A phenylalanine juts from a helix of the target, the clostridial endoribonuclease YbeY, at the edge of a nonpolar patch rimmed largely by acidic residues. The starting design, a 75-residue minibinder, covered that patch with two helices and a C-terminal tail. All structures and binding outcomes here were computed, and none was measured at the bench.

Target sequence: MIEIDNRQNKIDFTEEMKKLISKAVEGTIKYENFNKPYELSIIITDNNEIKEINKQFRGIDKETDVLSFPMLDFDDGYYEDGEIEVDIEDINPESGAVVLGDMIISLEKAKEQSVEYGHSFERELAFLVVHSMLHLLGYDHEEENDRIIMRQKEEEILNNIGLAR

Starting binder, the first baseline: SDEDELEAAIEKRLAGFRPLLLRMAEYRLERRRARGDTSASDAVVMARSIAYIDKMLAIIRRDMEANGLDLSPFK

Bearing the V45R substitution, the binder was predicted to bind with about the same strength. Val45, on helix 2, had only grazed the target's Glu94, whereas arginine formed a salt bridge with it. An exposed charge pair may gain little over contact with water. The edit was not kept.

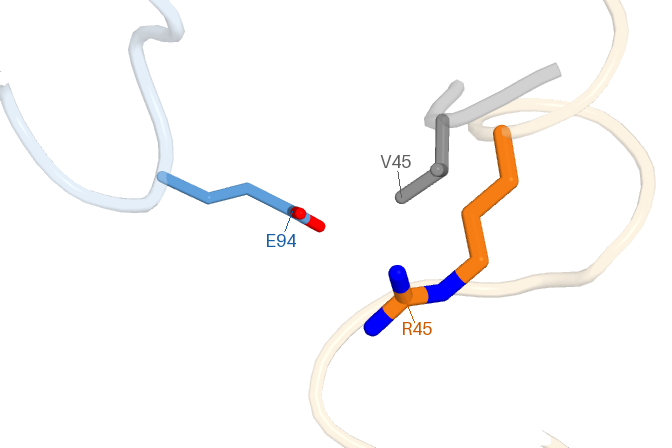
V45R beside the target's Glu94, with the old side chain gray, the new one orange and target residues blue. Here and below, any dashes link polar atoms that lie close in one sampled model; the text counts only contacts that most of the models share.

The bottom line on L20M was essentially unaffected predicted binding. Methionine on helix 1 retained leucine's contact with the target's Ile53 and also reached Ile104. Either nonpolar side chain seemed adequate, and Leu20 stayed.

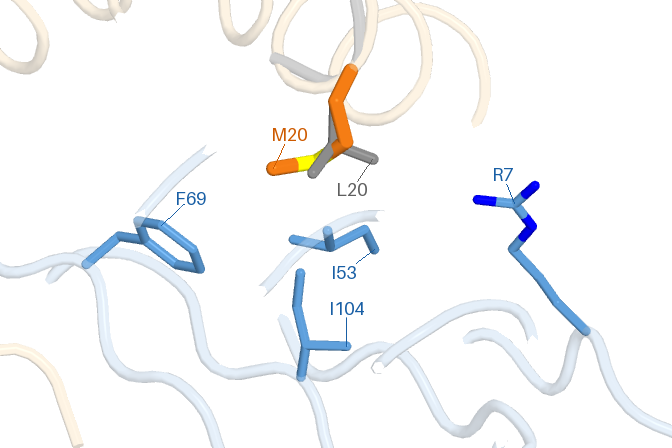
L20M among the target's Arg7, Ile53, Phe69 and Ile104.

The Y52R mutant's affinity was estimated to be higher than the baseline's. Like tyrosine, arginine on helix 2 lay against the target's Met71 and Val99, but it also hydrogen-bonded to the backbone of Glu89 and Ile91. The binder's Lys55 gained a salt bridge to the target's Asp87. This acidic loop may have accommodated arginine more easily than tyrosine's large, rigid ring. The mutant became the baseline.

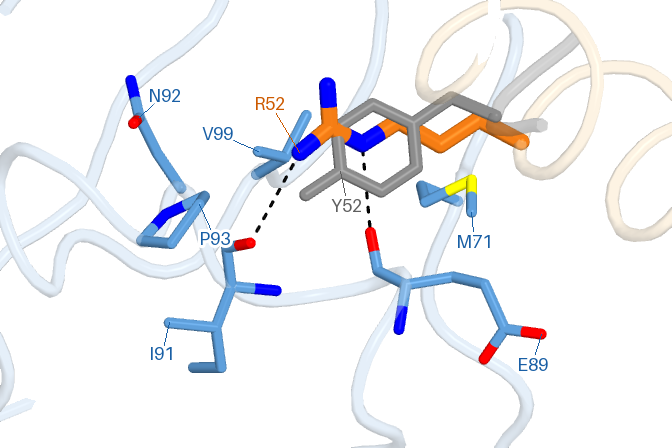
Y52R with the target's Met71, Glu89, Ile91 and Val99.

Were the binder to take on A40Q, the expected result would be weaker binding. Ala40, in the loop between the helices, had scarcely reached the target's Glu94. Glutamine rested against it, while the binder's Ser39 traded packing for a hydrogen bond and its Arg32 gained a salt bridge, both with that glutamate. These contacts did not explain the decline, and the edit was dropped.

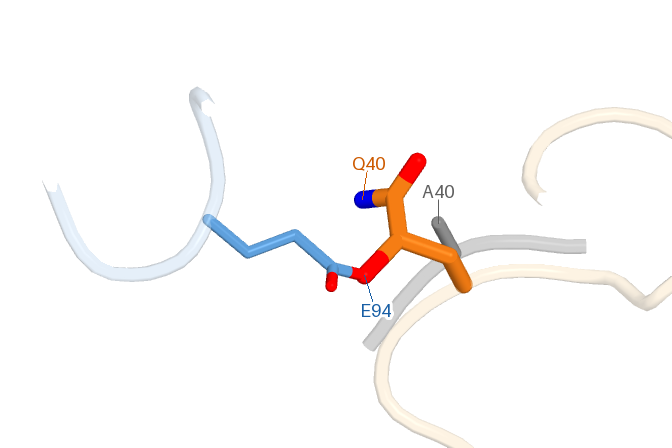
A40Q next to the target's Glu94.

With S39R in the same loop, the binder was modelled as binding less strongly. Arginine leaned on the target's Glu94, as serine had. The binder's Arg32 again paired with Glu94, but its Tyr27 lost contact with the target's Ile43. A long side chain here may have disturbed the seating of helix 1, and Ser39 was retained.

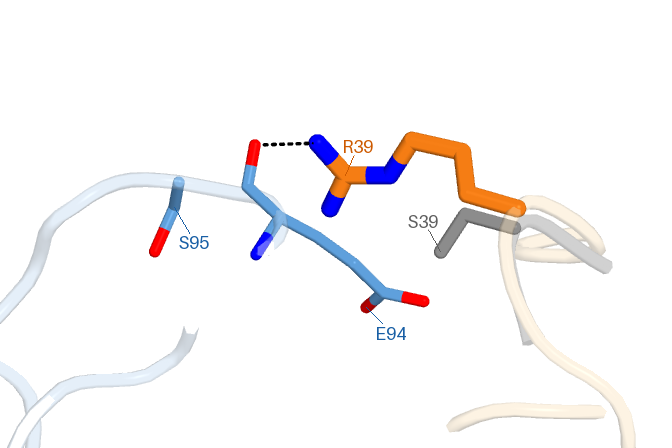
S39R near the target's Glu94 and Ser95.

For P73Q, the computed verdict was improved binding. Pro73, in the tail, had offered only a backbone hydrogen bond to the target's His135. Glutamine kept it, settled against Asp140, His141 and Glu142, and hydrogen-bonded to the latter two. The binder's Arg13, Asp70 and Leu71 also gained contacts with the target's Arg58. An amide plausibly suited this polar loop, though freeing the backbone from proline could have helped too. The edit was carried forward.

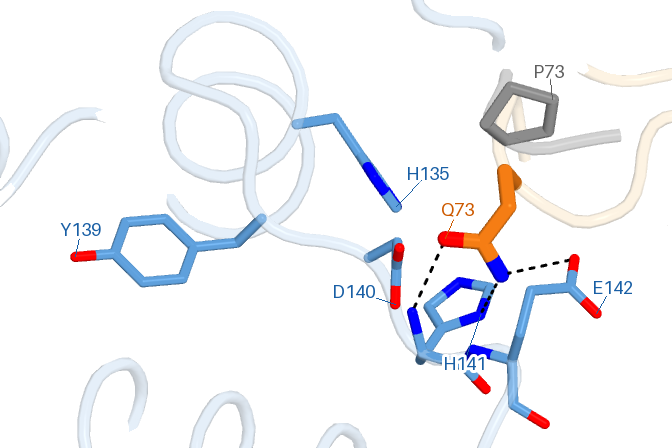
P73Q with the target's His135, Asp140, His141 and Glu142.

The affinity of the I60F mutant was estimated to exceed that of the baseline. Ile60, on helix 2, had touched only the target's Phe57, whereas phenylalanine spanned Phe57, Phe69 and Pro70. The binder's Leu20 gained contacts with the target's Gln56 and Phe69, although binder residues Met24 and Arg52 lost theirs with Ile43 and Val99, respectively. The larger ring probably filled the nonpolar patch more completely, and it joined the baseline.

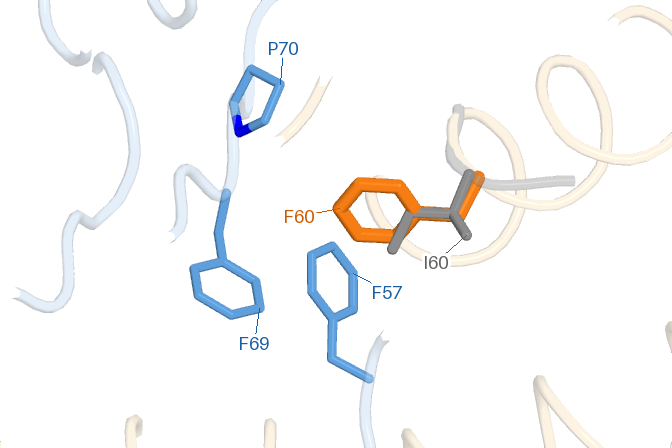
I60F facing the target's Phe57, Phe69 and Pro70.

Taking on F17I brought the binder a large predicted improvement in binding. Both side chains, on helix 1, sat against the target's Phe57, so the visible gains lay nearby. The backbone of the binder's Gly16 hydrogen-bonded to the target's Gln56, and the binder's Leu20 reached Phe57. Farther off, the binder's Arg31 lost its salt bridge to the target's Asp5. With a ring now at position 60, a smaller nonpolar residue may have let helix 1 settle closer. This became the baseline.

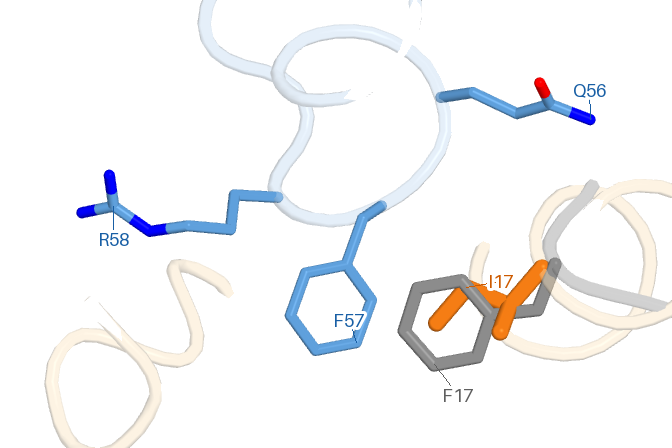
F17I beside the target's Gln56, Phe57 and Arg58.

Carrying Q73N, the binder was expected to hold the target about as strongly as before. In this baseline, Gln73 retained its backbone bond to the target's His135 and its packing against Asp140 and Glu142. Asparagine did the same and added hydrogen bonds to the backbone of His141 and Glu142. Either amide appeared to serve, and glutamine stayed.

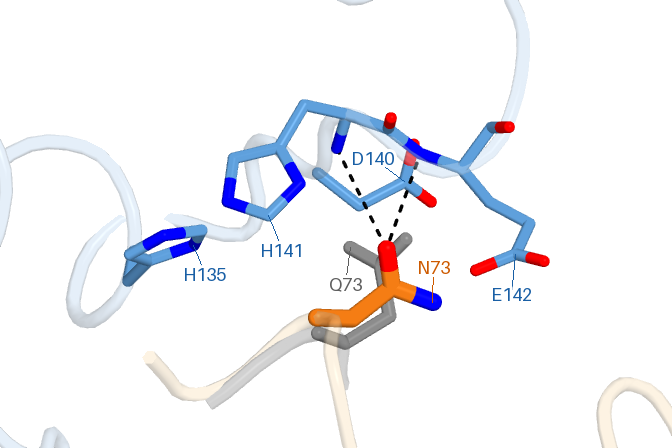
Q73N with the target's His135, Asp140, His141 and Glu142.

R28Y came down to little change in predicted binding. Arg28, on helix 1, had contacted the target's Ser41 and paired with Asp102, while tyrosine merely brushed Glu3, Glu39 and Asn92. The binder's Arg31 picked up salt bridges to the target's Glu3 and Asp5 and a hydrogen bond to Ser41, perhaps compensating. The baseline stood.

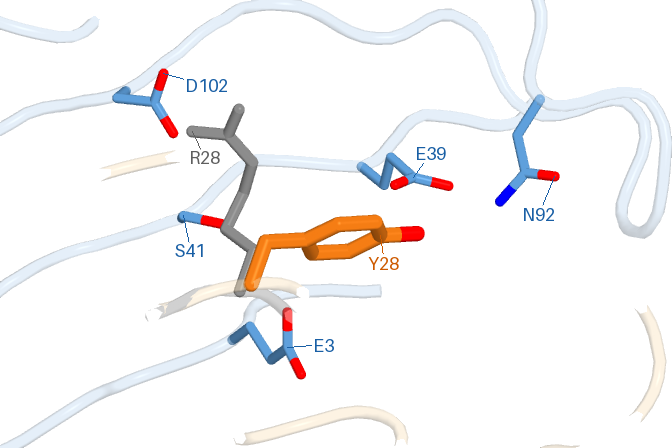
R28Y among the target's Glu3, Glu39, Ser41, Asn92 and Asp102.

The R52H mutant's estimated affinity was close to the baseline's. Histidine kept arginine's contact with the target's Met71 and its bond to the Glu89 backbone, lost the bond to Ile91, and touched Val99. Arginine's length and firm positive charge therefore seemed dispensable, though the edit was not adopted.

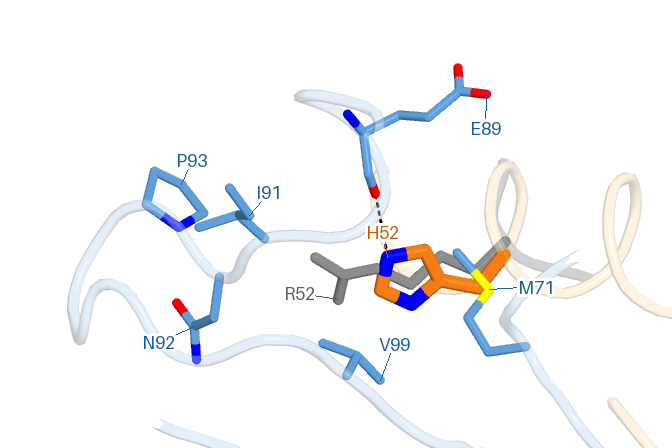
R52H with the target's Met71, Glu89, Ile91 and Val99.

Were the binder to adopt I17H, the predicted result would be a large loss of binding. Isoleucine had rested on the target's Phe57, but histidine found no stable partner. The hydrogen bond from the binder's Gly16 to the target's Gln56 disappeared, as did contacts from binder residues Glu30 and Arg31 to the target's Arg7 and Asp5. A polar ring is costly to bury and may have unseated helix 1. Ile17 remained.

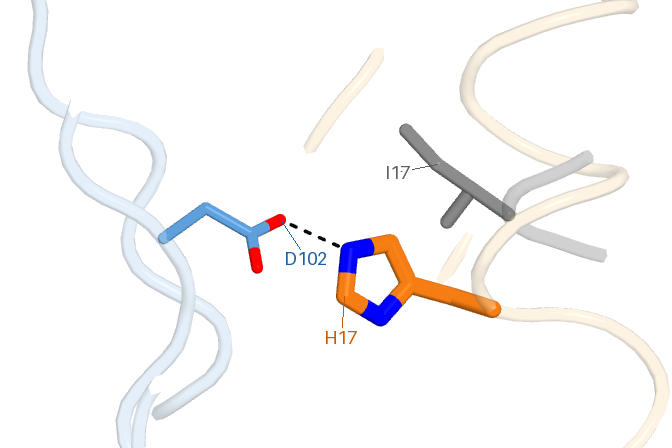
I17H, with the previous binder superposed on the new pose and the target's Asp102 drawn.

Bearing R31L, the binder showed much the same computed binding strength. Leucine on helix 1 lay against the target's Glu3 and Asp5 just as arginine had. Arg31 made no salt bridge in this baseline, which may be why its charge was not missed. The edit was set aside.

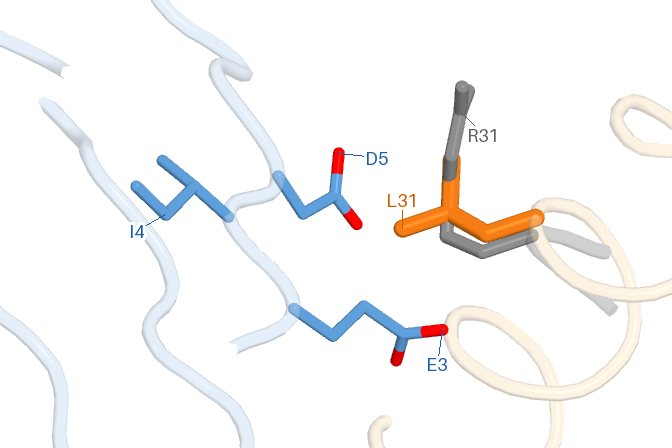
R31L over the target's Glu3, Ile4 and Asp5.

The upshot of G16I was that modelled binding hardly moved. Isoleucine on helix 1 preserved glycine's backbone bond to the target's Gln56 and added packing there. The binder's Arg13 switched its hydrogen bond from the target's Arg58 backbone to that of Gln56. There was apparently room for a side chain but no need for one, and Gly16 stayed.

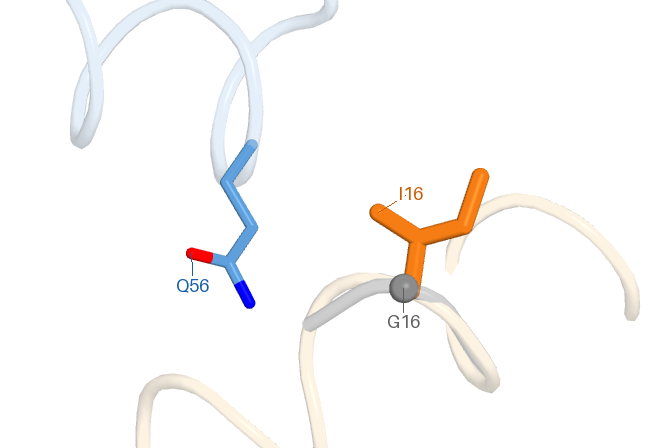
G16I next to the target's Gln56.

The R52A mutant's affinity was estimated to be near that of the baseline. Alanine still touched the target's Met71 but gave up the bonds to Glu89 and Ile91, and the binder's Lys55 lost its bridge to the target's Asp87. These were the very contacts gained with Y52R, so that earlier benefit may have come mostly from removing tyrosine, although the intervening edits clouded the comparison. Arg52 was retained.

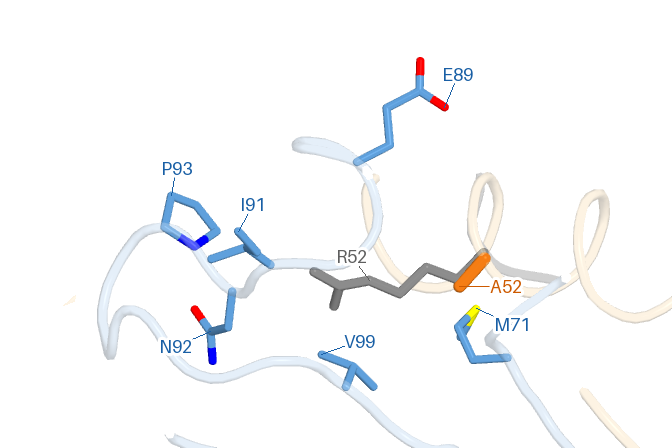
R52A with the target's Met71, Glu89, Ile91 and Val99.

Were the binder to take on A40T, no real change in binding would be expected. Threonine hydrogen-bonded to the target's Glu94, which alanine had only skimmed. The binder's Arg32 paired with that glutamate, but its Ser39 lost contact and its Asp37 brought a like charge close. These effects may have cancelled, and the edit was not kept.

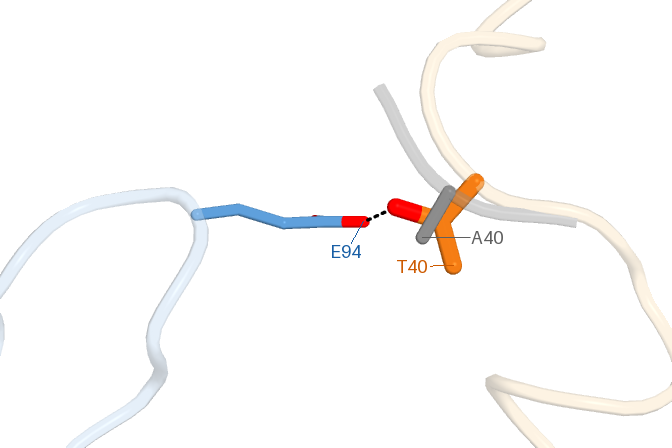
A40T beside the target's Glu94.

The best design overall was F17I+Y52R+I60F+P73Q. It was predicted to bind far better than the start, with a confidently modelled interface.

Final binder: SDEDELEAAIEKRLAGIRPLLLRMAEYRLERRRARGDTSASDAVVMARSIARIDKMLAIFRRDMEANGLDLSQFK

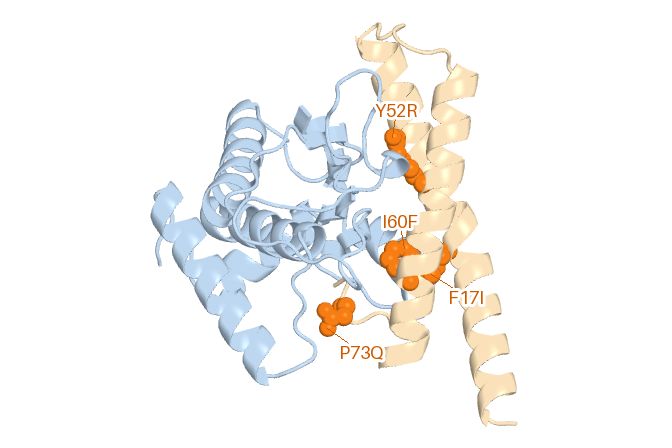
The whole final complex, with the target pale blue, the binder pale orange and side chains that differ from the start as orange spheres.

Taken together, the predictions favored a closely fitted nonpolar core around the target's Phe57 and Phe69. On the binder, that meant isoleucine at 17, phenylalanine at 60 and leucine or methionine at 20, supported by the untested Leu21, Met24, Met56 and Phe74. They also favored an amide at binder position 73, facing the target's polar loop from Asp140 to Glu142. At binder position 52, arginine outperformed tyrosine, and histidine or alanine later did about as well as arginine.

The predictions disfavored histidine at binder position 17 most sharply, with phenylalanine there also well behind isoleucine. They likewise argued against proline at 73 and the long side chains tried at loop positions 39 and 40. Adding or removing charged side chains at the rim, at binder positions 28, 31 and 45, made little computed difference.